# Minibinder mutations against RsfS

Target, the bacterial ribosomal silencing factor RsfS: MSTSDSRSREKRPARKVAAAGGAGKPVADASSAELAREAAQHALAKKAEDLVVLDLRTLSPIADFFVIATGLSDVHVRAIADSVQEGLLAGSRRAKPWHLEGNDTLRWVLLDYVTVVVHVFQRGTREYYGLERFWGDAPREEIADAPGGAGGAA

Starting minibinder, 87 residues: SLPPHFEMMHPMFRLLIRRITRDRELIERAAEEIKERLKKIPKGDGPPTEEELDEFIREAIEVLREFGIEPPPEERLKRIFRRFLRR

Backbone model:
Amino acid sequence: MSTSDSRSREKRPARKVAAAGGAGKPVADASSAELAREAAQHALAKKAEDLVVLDLRTLSPIADFFVIATGLSDVHVRAIADSVQEGLLAGSRRAKPWHLEGNDTLRWVLLDYVTVVVHVFQRGTREYYGLERFWGDAPREEIADAPGGAGGAA
Amino acid sequence: SLPPHFEMMHPMFRLLIRRITRDRELIERAAEEIKERLKKIPKGDGPPTEEELDEFIREAIEVLREFGIEPPPEERLKRIFRRFLRR
């Protein structure tokens, strides 16, 4: 396992990182929160509605965070999900989902980034399942990025 | 097709299994078996009853063991999935 080097006063050969995937984690606690925020930002870039970030770290082993958003139509759900995937791949972590579901129906798309799970629902489907209410005790952040944004979704 | 609250339990179990193993074939087979067992549990139209949830938890533990996946303690699984009793 490589140790971190201080660059402020010492000259050393380039620091080696642990072999990819074998010994080190790609995400720490602060990293999963940052990944969740990035996912939320990319969802909002496509005008996702009613976006909520749930912190599950003290409540469930399933994930560290859920990012839950609403799309208004099949096309909108696809646009949101694509934006999240493209944005996270282009980001500093180059993250790809471990697994995805729901691309065939586009009523509930699930993007599994292991520590962060992104849920993009159509509005009726979100209310029907009520997923976020099951974690009503979770710390949550509601993110509304666009004033008057209800008129902008296509 | 499963009742709504039960439909959500399947993807939640899939997420749980994936935290224990990264073997895609194993995850797919275990998740499918859990889905099939969910279909066989007698159920009403509303949220799961405590008895239905307990039966599901026992079935899920059995599936995990059959696939060589160490299940979390039963009480922890119950805590995770009792959330689906709420409206």

The site on RsfS combines helical aromatics (Tyr128, Tyr129, Phe134, Trp135), a strand surface (Phe66, Trp98, His99, Glu101, Trp108, Asp112) and loop residues including Pro61, Ile62, Val114 and Asp137. Binder helix 1 lies across it, flanked by helices 2 and 4.

All structures and binding effects here are computed, not measured. Each round mutates the incumbent, the best binder so far, and is judged against it.

## Round 1: M8F and R24T

The model says M8F with R24T greatly weakens the interface. No reliable pose emerges. In the incumbent, Met8 nestles among the target's Trp108, Tyr129, Leu131 and Phe134, while Arg24 lies against target Trp98 and hydrogen-bonds to its backbone. A rigid ring may fit poorly at 8, or threonine may fall short at 24.

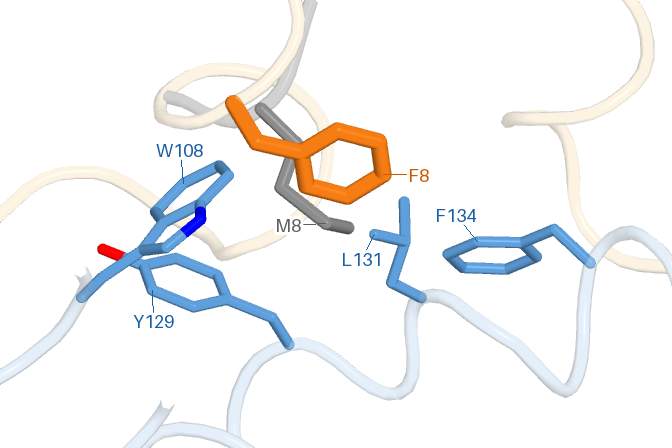
M8F near target Trp108, Tyr129, Leu131 and Phe134, with the old side chain gray, the new one orange and target residues blue. Each close-up shows one of several predicted models, with close polar atoms joined by dashes; only those that persist from model to model count as bonds in the text.

## Round 2: E7M and M12N

Under E7M and M12N, predicted affinity falls sharply, leaving no trustworthy pose. Methionine cannot reproduce Glu7's hydrogen bond to target Tyr129. Asparagine is probably too small to replace Met12 against the target's hydrophobic Ile62, Phe66 and Leu131. Either could be responsible.

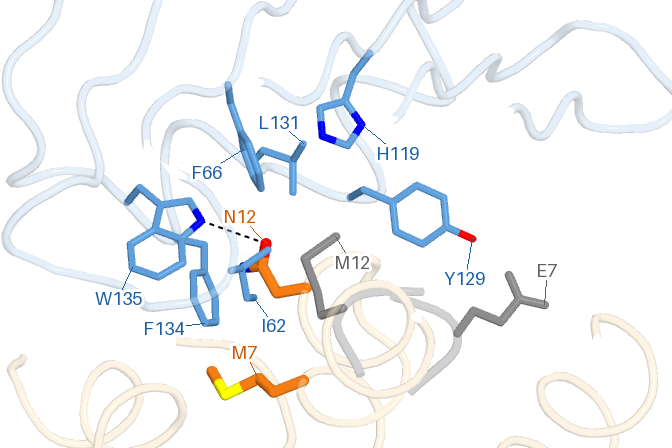
M12N and E7M with target Ile62, Phe66, Tyr129 and Leu131.

## Round 3: P4L and R83V

When introduced together, P4L and R83V severely impair predicted binding. The new pose is too uncertain to read. Binder Pro4 normally rests on target Tyr128 and Tyr129. Binder Arg83 lies against target Phe134 and Trp135, hydrogen-bonds to the Phe134 backbone and forms a salt bridge with Asp137, polar bonds that valine cannot supply.

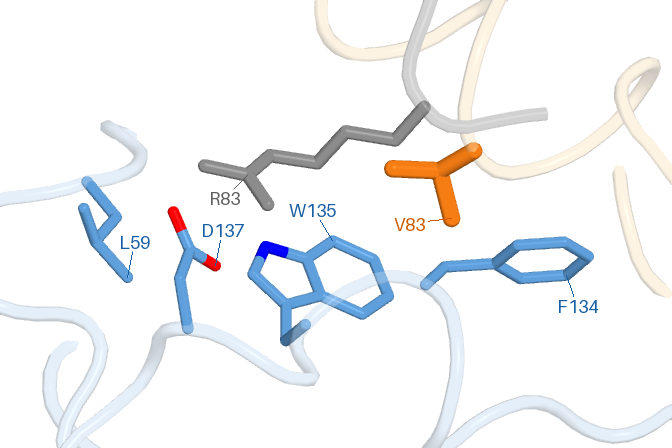
R83V laid onto the earlier pose, near target Phe134, Trp135 and Asp137.

## Round 4: R19K and R83Q

The binder is altered by R19K and R83Q, and its modelled grip loosens. Lys19 touches target Pro61 and Ile62 but lacks Arg19's hydrogen bonds to their backbone. Gln83 retains only packing on target Phe134, and binder Glu7 loses its bond to target Tyr129. Even these conservative swaps seem to miss arginine's reach and branched hydrogen-bonding head.

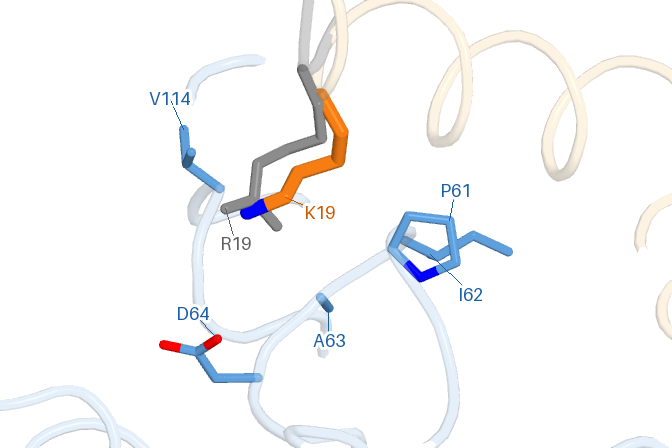
R19K beside target Pro61, Ile62 and Val114.

## Round 5: R22I and R24F

The model says R22I with R24F weakens the interface drastically. It finds no dependable pose. Arg22, in a binder loop, only grazes target Trp98 and Val114, so losing Arg24's hold on Trp98 may matter more, though the pair cannot be separated.

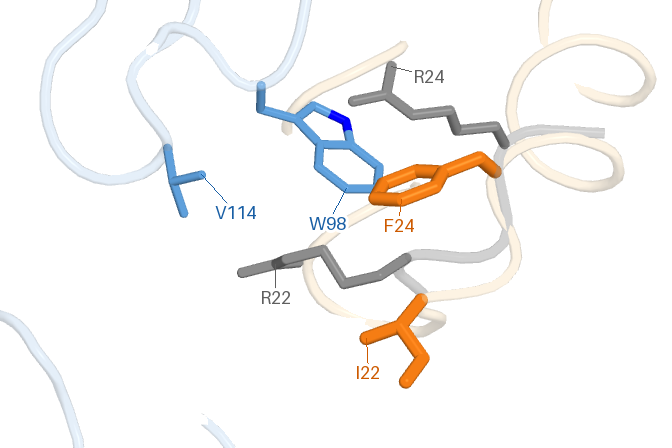
R22I and R24F laid onto the earlier pose, near target Trp98 and Val114.

## Round 6: R14Y and F84M

Under R14Y and F84M, computed affinity moves downward. Tyr14 preserves Arg14's packing and hydrogen bond with target His99, but cannot form its salt bridge to Glu101. Met84 touches target Phe134 as Phe84 does, although binder Arg83 stops packing there. The missing charge is a plausible cause.

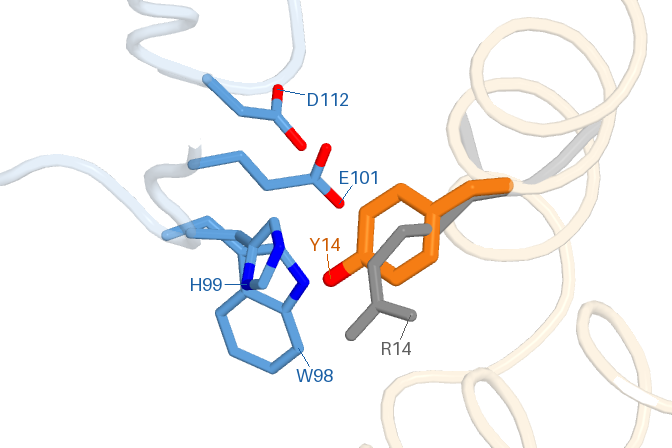
R14Y near target Trp98, His99, Glu101 and Asp112.

## Round 7: M8K and R24L

When introduced into this binder, M8K and R24L have little effect on predicted binding. Lys8 leaves methionine's hydrophobic niche to lie against target Tyr128 and bond to its backbone. Leu24 gives up arginine's hydrogen bond but covers target Trp98 and His99. Binder Pro4 and His5 lose their packing, while Pro11 and Leu15 gain some. The trades apparently balance, and the starting design remains the incumbent.

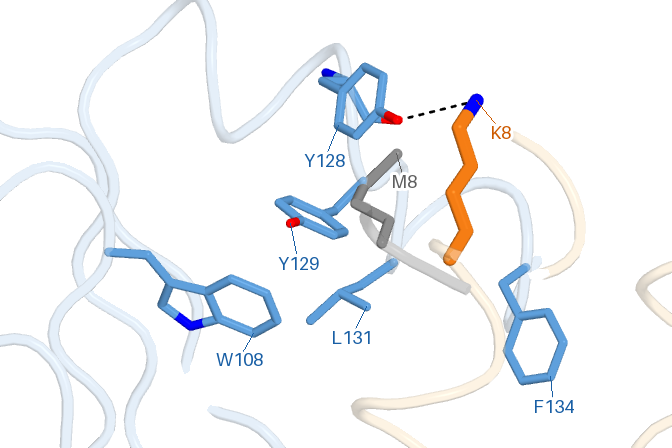
M8K among target Trp108, Tyr128, Tyr129, Leu131 and Phe134.

## Round 8: R14K and R19W

The binder is altered by R14K and R19W, which loosen its predicted grip. Lys14 keeps the salt bridge to target Glu101 but lets go of His99. Trp19 maintains the bonds to the target's Pro61 and Ile62 backbone and adds packing on Val114. The contacts do not clearly explain the decline.

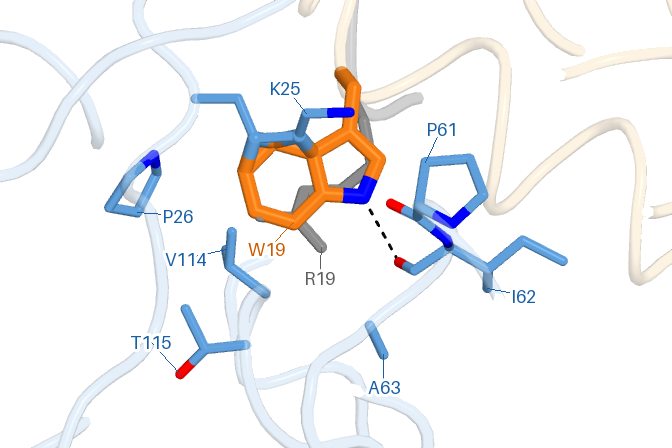
R19W near target Pro61, Ile62 and Val114, with the old binder laid onto the new pose.

## Round 9: L15I and R24S

The model says L15I with R24S weakens the interface. Leu15 reaches target Ile62, Phe66, Asp112 and Val117, whereas Ile15 reaches only Ile62, perhaps because it branches closer to the backbone. Ser24 has no lasting contact. The binder shifts, and new salt bridges from its Arg18 and Arg19 apparently fail to compensate.

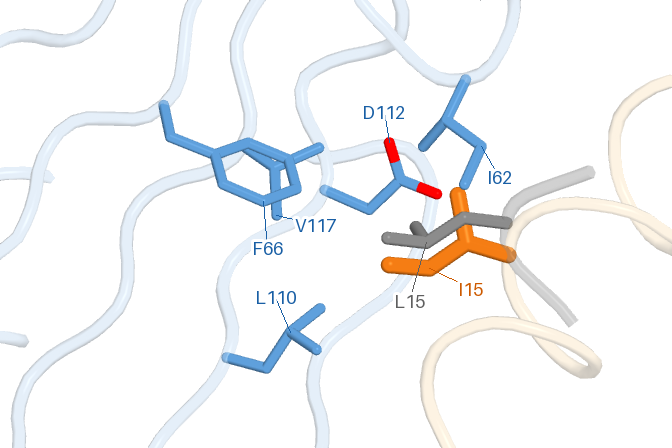
L15I among target Ile62, Phe66, Asp112 and Val117.

## Round 10: P11T

Under P11T, predicted affinity rises sharply. Thr11 sits against target Trp108 just as proline does, and binder Met12 now reaches target Trp135. That small change hardly explains the gain. Threonine restores a backbone amide hydrogen, which may let helix 1 settle more favorably. This variant becomes the incumbent.

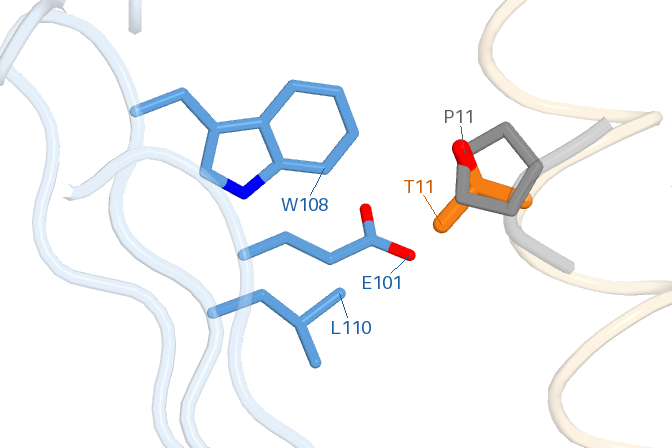
P11T beside target Glu101, Trp108 and Leu110.

## Round 11: R19Y and R83V

When introduced into the incumbent, R19Y and R83V badly impair modelled binding. Tyr19 trades backbone hydrogen bonds at target Pro61 and Ile62 for one at Val114. Val83 still touches target Phe134 and Trp135, but the backbone bond and the Asp137 salt bridge disappear. As in round 4, packing seems a poor substitute for these arginines' polar bonds.

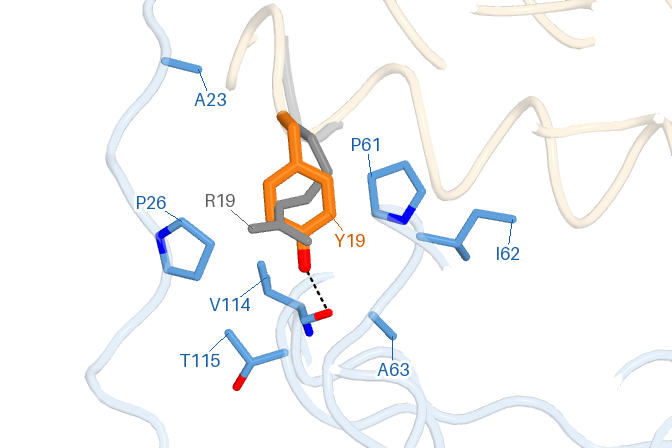
R19Y near target Pro61, Ile62 and Val114, with the old binder laid onto the new pose.

## Round 12: M12H and R14K

The binder is altered by M12H and R14K, and its predicted grip tightens. His12 keeps methionine's contacts with target Phe66 and Trp135, exchanges Leu131 for Ile62, and adds a hydrogen bond to Trp135. Unlike asparagine, histidine offers a ring along with polarity, which may suit this aromatic patch. Lys14 preserves the salt bridge to target Glu101, although binder Glu28 now sits near that like charge. Both mutations carry forward, with neither isolated as the cause.

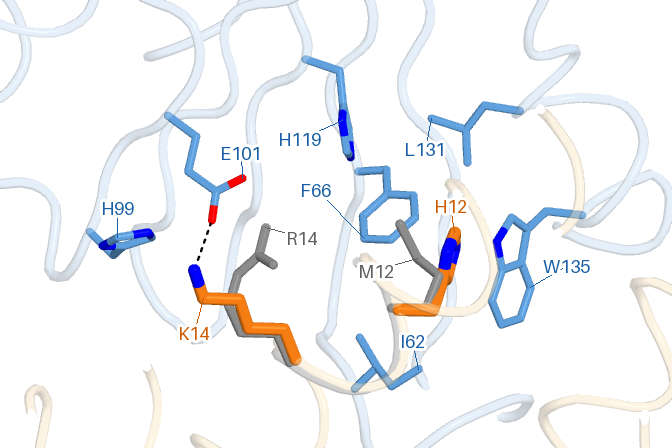
M12H and R14K with target Ile62, Phe66, Glu101 and Trp135.

## Round 13: H5A and R18Y

The model says H5A with R18Y strengthens the interface. Ala5 still touches target Phe134. Tyr18 gives up arginine's salt bridge to target Asp112 and its bonds to the Ile62 and Val114 backbone. It instead lies against target Trp98 and His99, bonding to Trp98 through its own backbone. Binder Arg19 takes over the Asp112 salt bridge, so the pair may add aromatic packing without sacrificing charge pairing. Both mutations join the incumbent.

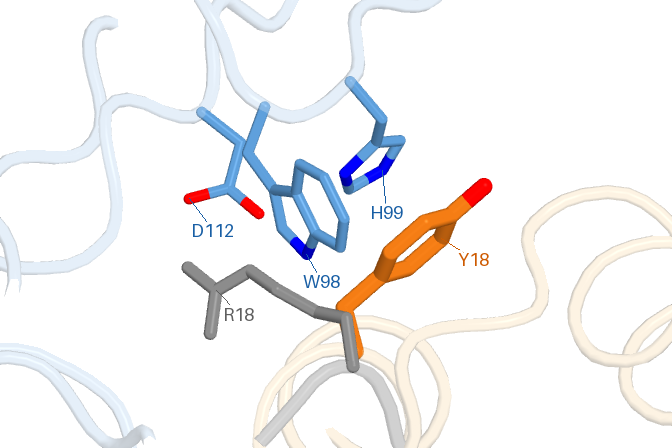
R18Y near target Trp98, His99 and Asp112, with the old binder laid onto the new pose.

## Round 14: P4V and K14V

Under P4V and K14V, computed affinity drops steeply. Val4 keeps proline's contacts with target Tyr128 and Tyr129, but short, neutral Val14 loses Glu101 and finds no other stable partner. The pose shifts, and binder Tyr18 loses its bond to target Trp98. The lost salt bridge is a likely contributor, though P4V may share the cost.

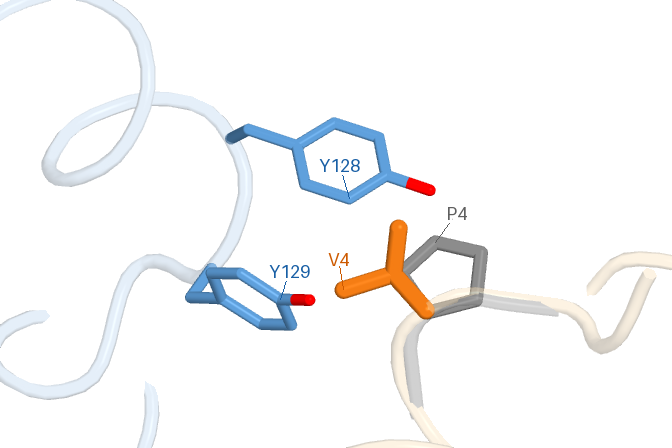
P4V beside target Tyr128 and Tyr129, with the old binder laid onto the new pose.

## Round 15: E7K and R22F

When introduced together, E7K and R22F leave predicted binding about the same. Lys7 keeps contact with target Tyr129 and adds Trp108, while Phe22 stays on target Trp98 and adds Ala14. The pose shifts, the extra contacts bring no clear benefit, and neither mutation is kept.

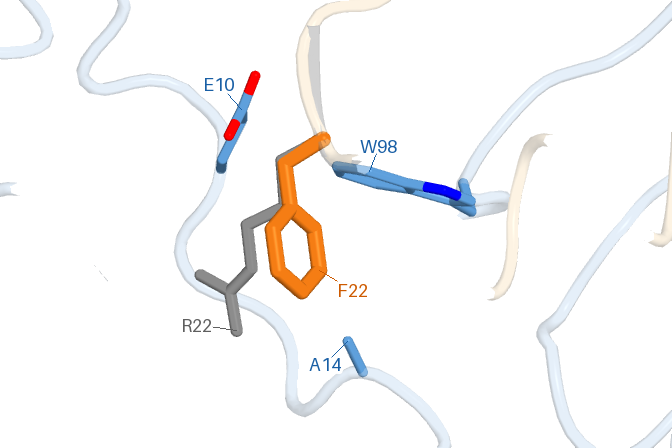
R22F near target Glu10, Ala14 and Trp98, with the old binder laid onto the new pose.

## What RsfS wants from a binder

The best design is the round 13 incumbent, carrying H5A, P11T, M12H, R14K and R18Y. It is predicted to bind far better than the start, with a confidently modelled interface.

Final sequence: SLPPAFEMMHTHFKLLIYRITRDRELIERAAEEIKERLKKIPKGDGPPTEEELDEFIREAIEVLREFGIEPPPEERLKRIFRRFLRR

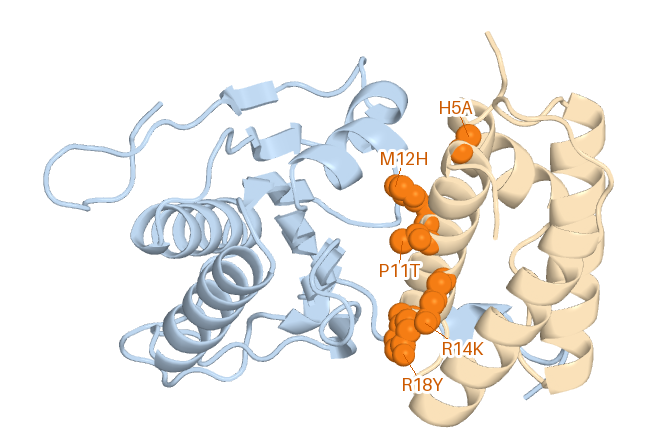
The final complex, with the target pale blue, the binder pale orange and side chains that differ from the start as orange spheres.

The predictions favor a helix 1 that covers the target's hydrophobic surface. Binder Pro4 and Met8 meet the target around Tyr129, Leu15 fits against Ile62 and Val117, His12 packs and hydrogen-bonds at Trp135, and Tyr18 covers Trp98 and His99. Alanine suffices at binder position 5. Threonine in place of proline at 11 is the only gain traced to a single mutation, so the other preferences are more tentative.

They also favor long, positive side chains facing the target's acids: lysine or arginine at binder position 14 for Glu101, Arg19 for Asp112 and the nearby loop backbone, and Arg83 for Asp137 and the Phe134 backbone. Binder position 24 appears to suit arginine or leucine against target Trp98, while positions 7 and 22 show some tolerance.

The changes to avoid, all predicted from paired mutations, are neutralizing binder position 14, replacing Pro4, Arg19 or Arg83, and placing phenylalanine at 8, asparagine at 12, isoleucine at 15, or serine, threonine or phenylalanine at 24.